Target, a CheY-like chemotaxis protein from Rufibacter: MRKLESILLVDDDPTSLFIAKNIVKRHQVAERIFAAHSGVEAIQLLRSACGKGQDSIICPTLVMVDVRMPDMDGFQFVEAMRALTAPIVPVVAMLSSHDYDRDKKKAKHLGIEAFLQKPLTGESFREFLLSAGLTSGIK

Starting binder, a nanobody (VHH): EVQLVESGGGLVQPGGSLRLSCAASGGTFRIYTMGWFRQAPGKEREFVAAIDRRSGAAAYADSVKGRFTISADNSKNTAYLQMNSLKPEDTAVYYCAKLLGRLPADWGQGTLVTVSS

In silico complex, binder last:
């Protein structure tokens, strides 16, 4: 299976973050898994990892981010992340507890690669990996 | 399943130009990032250029900056690599790839570019 350099998980709910981290870890798709509890914390990690001259943390290939977070929501986070990491930006999967049309339309407009419902499951994560072409070795 | 087909390779003299095309078909076509890589004889495949089709933002290897331009025509599901001021060192098989961030995921078959007198 092809491994990503790193995956960043962003969710202000500790239970959701723990569940997602375990599912991602079980699928062995990345060398490193990082977690942030807010959009602001996630941006600071990305500035370190994807900024000029930093080698201590590898810039994430994939970011999985909750749509609803206090202060900086998932969409605001994606816009800030893409400005920081351009021109080659991470793949984004958004996670949502709700099935709101306005959120799905906004995600489509921003060219967000995947929109998944919470809770993340082994099945929904595997389906995402298939659609993204990350499936070598997954059964 | 995404298929990528490169075309436009050939023999060209130093200082000349070629335009490579990469047509994408099949599968989910929401490929937002596409890239070009090249492999010279006896060397490992190296990054050449990438484009994010959402914004038009592009990245280039230092060895090709100012000479190569990557672009995309989203209506044709095709990426292009315009190669100007070609040098013998540009001789390689050129591969198109779907990119997931910086990770090449799906590859085309390659198209040979030879720059020689």
């Amino acid at each position: 299976m092809r491994k990503l350099e790193s995956i960043l998980l962003v969710d202000d709910d500790p239970t959701s973050l723990f569940i997602a981290k375990n599912i991602v870890k079980r699928h062995q798709v990345a060398e490193r898994i990082f977690a942030a509890h807010s959009g602001v914390e996630a941006i600071q990690l990305l500035r370190s990892a994807c900024g000029k001259g930093q080698d201590s943390i590898i810039c994430p290939t994939l970011v999985m981010v909750d749509v609803r977070m206090p202060d900086m929501d998932g969409f605001q986070f994606v816009e800030a992340m893409r400005a920081l990491t351009a021109p080659i930006v991470p793949v984004v999967a958004m996670l949502s507890s709700h099935d709101y049309d306005r959120d799905k339309k906004k995600a489509k407009h921003l060219g967000i690669e995947a929109f998944l419902q919470k809770p993340l499951t082994g099945e929904s994560f595997r389906e995402f990996l298939l659609s993204a072409g990350l499936t070598s070795g997954i059964k | 399943e995404v298929q990528l087909v490169e075309s436009g390779g050939g023999l060209v003299q130093p200082g000349g130009s070629l335009r490579l095309s990469c047509a994408a078909s099949g599968g989910t076509f929401r490929i937002y990032t596409m890239g070009w890589f090249r492999q010279a004889p006896g060397k490992e495949r190296e990054f050449v250029a990438a484009i994010d089709r959402r914004s038009g933002a592009a990245a280039y290897a230092d060895s090709v900056k100012g000479r190569f331009t990557i672009s995309a025509d989203n209506s044709k599901n095709t990426a292009y690599l315009q190669m100007n001021s070609l040098k013998p060192e540009d001789t390689a098989v050129y591969y198109c790839a779907k990119l997931l961030g910086r990770l090449p995921a799906d590859w085309g078959q390659g198209t040979l570019v030879t720059v020689s007198s």

The binder's CDR2 sits against target P87, I88 and R82, and CDR1 against G111 and E113. CDR3 reaches target V91, L134, R2 and L4. Residues are numbered sequentially along each chain, not by an antibody scheme. All structures and binding effects here come from computation, not experiment.

## Trial 1

Q: Is binding enhanced by P104→D with A105→I in the binder's CDR3?

A: No, it is predicted to be greatly diminished. Both original residues graze target R2. D104 hydrogen-bonds to target T61 but approaches the like-charged E5, and I105 finds no steady partner. The pose shifts, and binder L100 leaves target V91. Repulsion and the loss of proline's rigidity may both contribute.

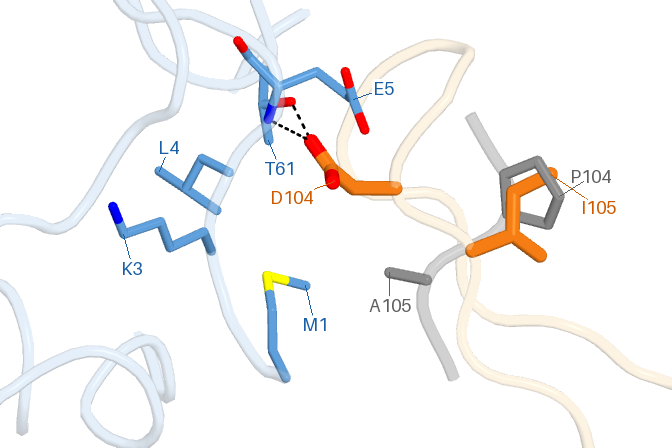
P104→D and A105→I near target E5 and T61, with the old binder overlaid on the new pose (old side chains gray, new orange, target blue). The close-ups each come from a single predicted structure, whose polar contacts are dashed; the text goes by what most predictions agree on, which may be fewer bonds.

## Trial 2

Q: Predict the outcome of binder A58→G and G101→S on complex formation.

A: It is predicted to be favoured, and this becomes the working design. Position 58 only brushes target P87 either way. In CDR3, G101's faint contacts give way to S101 packing on target T61 and hydrogen-bonding to the V89 backbone, the likelier source of the gain.

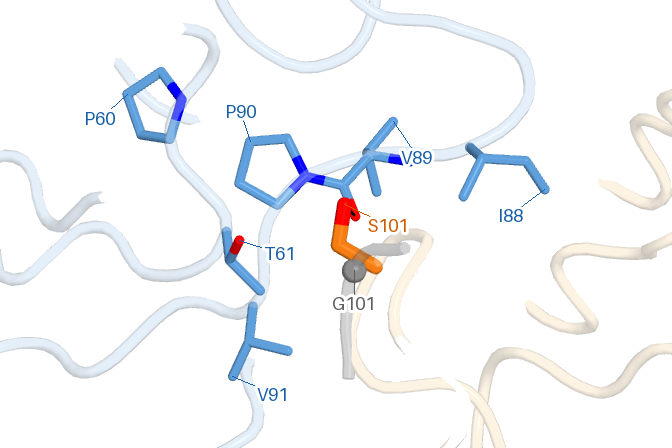
G101→S beside target T61 and V89.

## Trial 3

Q: Would F29→P with A50→I strengthen the binder's grip?

A: No, the modelled grip weakens greatly. In CDR1, F29 lies on target E113, S131 and A132, whereas proline makes no steady contact. In CDR2, the larger I50 packs on target P87 instead of I88, which binder T33 also loses. Either substitution could be responsible.

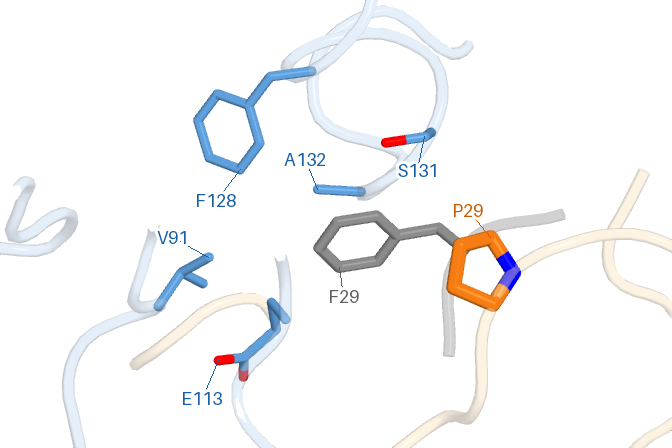
F29→P near target E113, S131 and A132.

## Trial 4

Q: Describe the predicted binding consequence of binder I51→K with L100→I.

A: Decline, and a large one. L100 rests on target V91 and L134, which isoleucine only skims, perhaps because it branches closer to the backbone. Position 51 stays marginal, but binder T33 and A50 slip from target I88 toward P87.

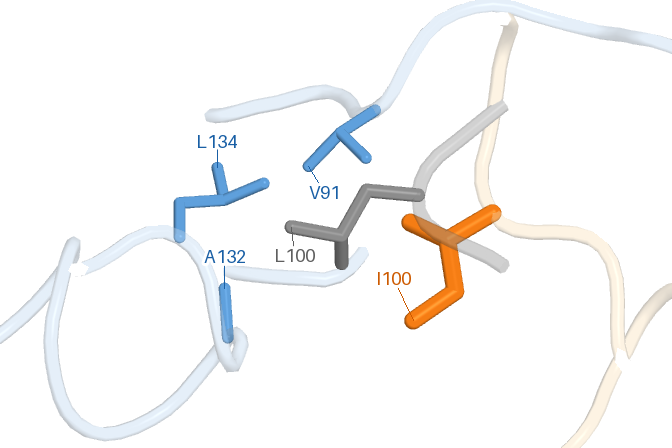
L100→I near target V91, A132 and L134.

## Trial 5

Q: Would T28→V with A105→V likely compromise the binder's hold?

A: Unlikely; the hold is predicted to tighten, and both enter the working design. V28 gives up threonine's faint contact with target S131. Where A105 only grazed target R2, V105 packs against it and adds a backbone hydrogen bond, which may explain the gain.

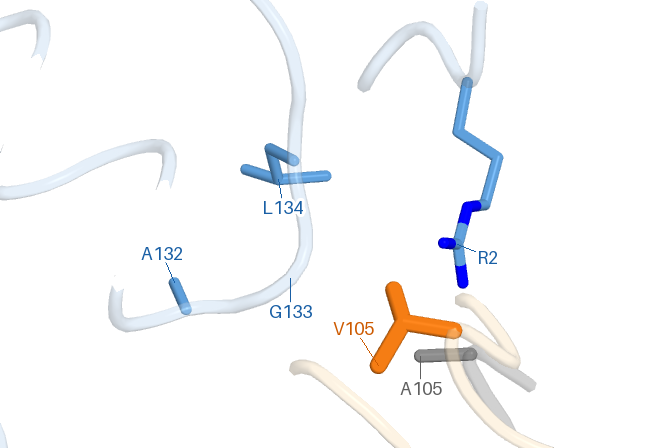
A105→V near target R2 and L134.

## Trial 6

Q: Is binding enhanced by binder I51→W with S101→V?

A: No, predicted binding is greatly diminished, and no reliable pose emerges. Valine lacks the hydroxyl of S101, which bonded to the target V89 backbone. Tryptophan adds bulk where I51 hardly touched target I88 and may disturb CDR2. Without a pose, both explanations are tentative.

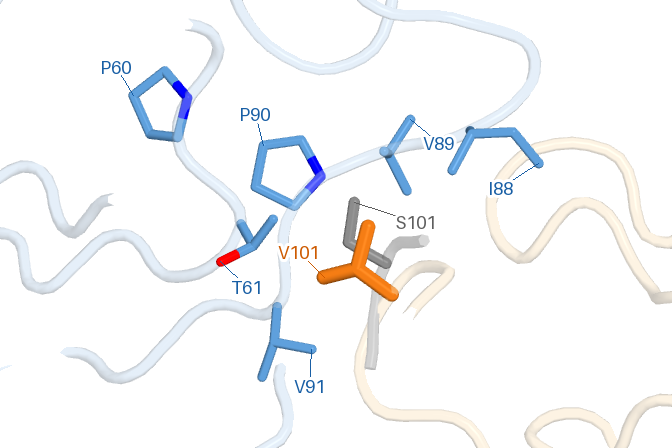
S101→V near target T61 and V89.

## Trial 7

Q: Predict the outcome of binder S101→G and V105→S on complex formation.

A: It is predicted to be disfavoured. Glycine forfeits the packing on target T61 and the hydrogen bond to V89, while S105 loses hold of target R2. This fits the proposed roles of S101 and V105 without separating them.

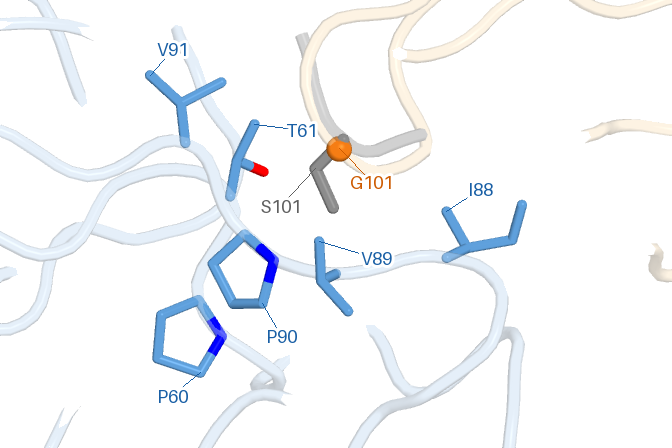
S101→G near target T61 and V89.

## Trial 8

Q: Would I51→Y with L103→M strengthen the binder's grip?

A: No, the computed grip weakens. Flexible M103 packs on target R2 and L4, where leucine now makes only light contact. Y51, like isoleucine, scarcely touches target I88. However, CDR2 forms new contacts and binder F29 loses target E113 and F128, a loss that may outweigh the gains.

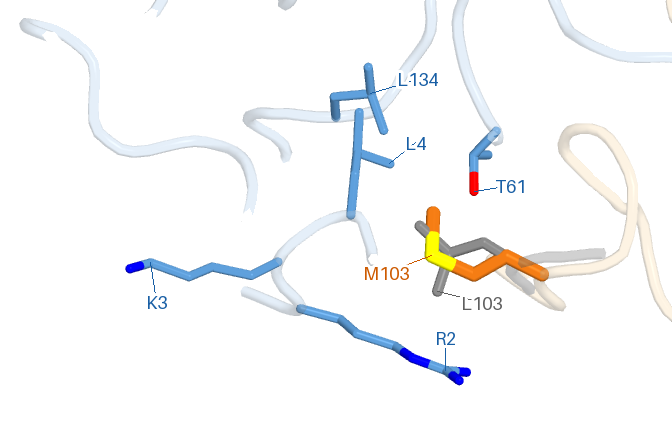
L103→M near target R2 and L4.

## Trial 9

Q: Describe the predicted binding consequence of binder R30→M with L100→F.

A: Improvement, and both join the working design. F100 keeps leucine's contacts with target V91, A132 and L134 and also reaches L4, L62 and F128. M30 drops arginine's hydrogen bond to the target I112 backbone and has no steady partner. Fuller coverage of the hydrophobic patch by the aromatic ring is the likely cause, though it is not tested alone.

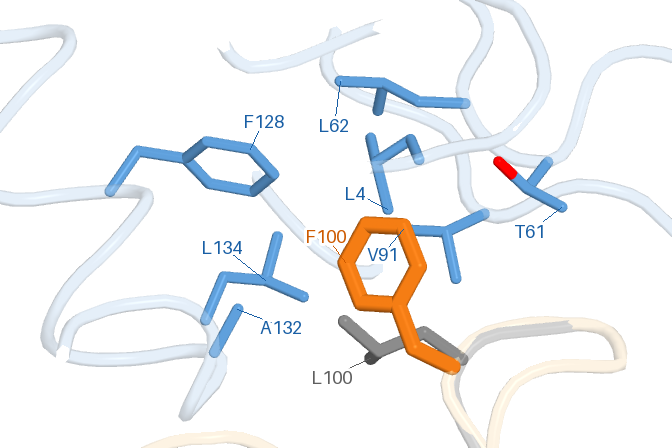
L100→F among target L4, L62, V91, F128 and L134.

## Trial 10

Q: Would A59→E with V105→Y likely compromise the binder's hold?

A: Yes, severely, by prediction. E59 retains alanine's contact with target P87 and adds I88, placing a charge against nonpolar residues. V105 by now touches the target only lightly, whereas Y105 packs on target G133 and hydrogen-bonds to the A132 backbone. Binder F100 loses target F128, so the tyrosine may be displacing a more valuable contact.

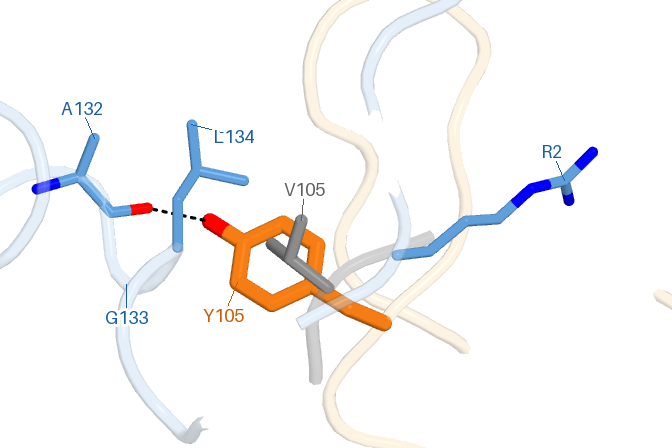
V105→Y near target A132 and G133.

## Trial 11

Q: Is binding enhanced by D52→V with A57→I in the binder's CDR2?

A: No, it is predicted to be greatly diminished, with no dependable pose. Beforehand, A57 packs on target P87 and D52 skims P87, I88 and V89. Branched side chains may crowd this loop, or the aspartate may help shape CDR2.

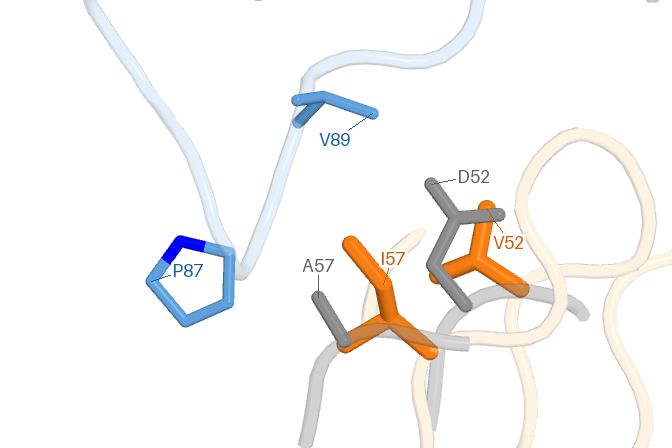
D52→V and A57→I near target P87 and V89.

## Trial 12

Q: Predict the outcome of binder V28→I and L103→W on complex formation.

A: It is predicted to be disfavoured. Position 28 brushes target S131 in both designs. W103 replaces leucine's light contacts with packing on target R2, L4, E5 and T61. These added contacts do not explain the decline.

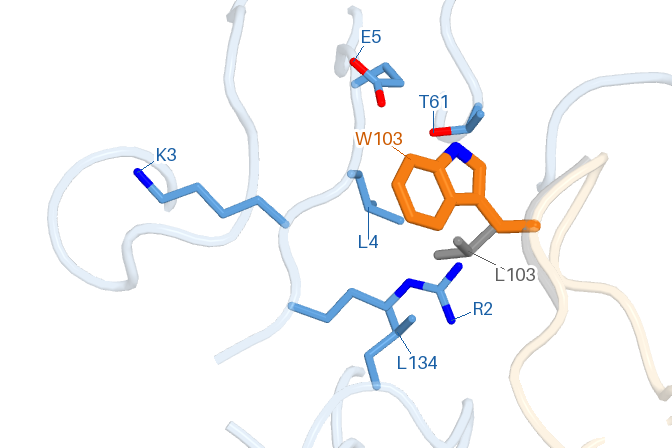
L103→W near target R2, L4, E5 and T61.

## Trial 13

Q: Would D52→G with A57→L strengthen the binder's grip?

A: No, the modelled grip is far weaker. G52 remains marginal, and L57 only grazes target P87, where alanine packed. In CDR1, binder F29 loses target E113, S131 and A132 as I31 moves in. As in trial 11, losing the aspartate cannot be separated from enlarging position 57.

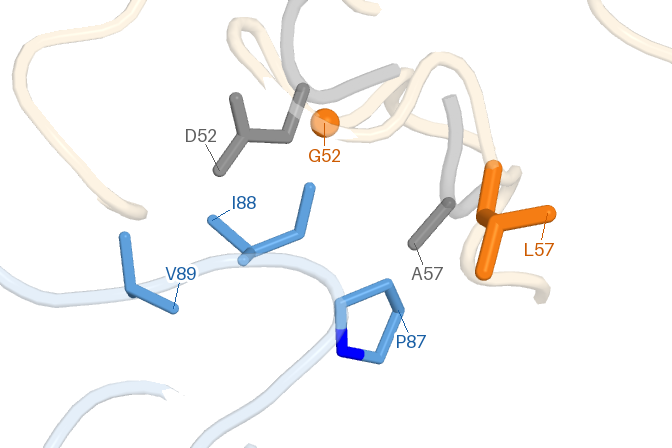
D52→G and A57→L near target P87, I88 and V89.

## Trial 14

Q: Describe the predicted binding consequence of binder R54→Y with A59→T.

A: Decline, a steep one, with no trustworthy pose. Despite the nearby positive charge of target R82, R54 packs on it, hydrogen-bonds to the G111 backbone and forms a salt bridge with E113. Neutral tyrosine cannot make that bridge, a plausible cause, though T59 also adds bulk where alanine met target P87.

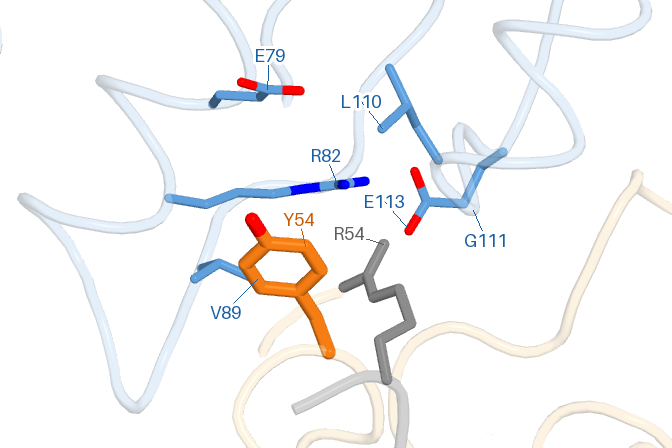
R54→Y near target R82, G111 and E113.

## Trial 15

Q: Would R102→P with D106→E likely compromise the binder's hold?

A: Yes, the predicted hold is much poorer. R102 packs on target Q54 and hydrogen-bonds to its backbone, whereas P102 lies on target T61. Binder S101 loses its packing on target T61 and P90, suggesting that proline reshapes CDR3. E106 loses aspartate's faint contact with target I138.

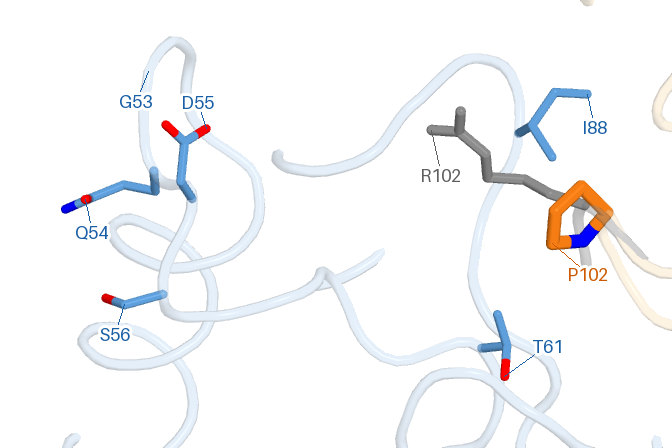
R102→P near target Q54 and T61.

## What the target wants

The best design overall is the working design from trial 9: EVQLVESGGGLVQPGGSLRLSCAASGGVFMIYTMGWFRQAPGKEREFVAAIDRRSGAGAYADSVKGRFTISADNSKNTAYLQMNSLKPEDTAVYYCAKLFSRLPVDWGQGTLVTVSS

It carries T28→V, R30→M, A58→G, L100→F, G101→S and A105→V. Its predicted binding is far better than that of the start, with a confidently modelled interface.

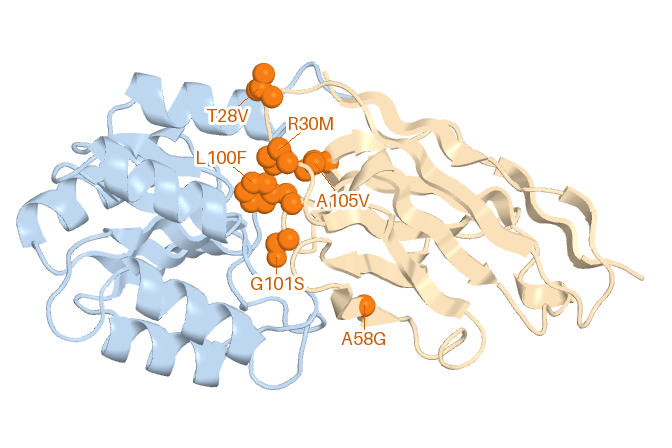
The final complex, with the target pale blue, the binder pale orange and side chains that differ from the start as orange spheres.

Because substitutions come in pairs, individual preferences are inferences. The predictions favor phenylalanine at binder position 100, covering target L4, L62, V91, F128, A132 and L134, and another at 29, against target E113, F128, S131 and A132. They favor a small hydroxyl side chain at 101 for the target V89 backbone, and arginines at 54 and 102 for target E113 and Q54. Alanines at binder 50, 57 and 59 suit target P87 and I88, while P104 and a modest nonpolar residue at 105 suit the edge near target R2.

Designs are predicted to fare worse with added bulk or charge against target P87 and I88, replacement of binder I51 or D52, proline at 29 or 102, aspartate at 104, or larger residues at 103. Extra contacts bring no predicted benefit in the trials where binder F29 or F100 loses part of its footing.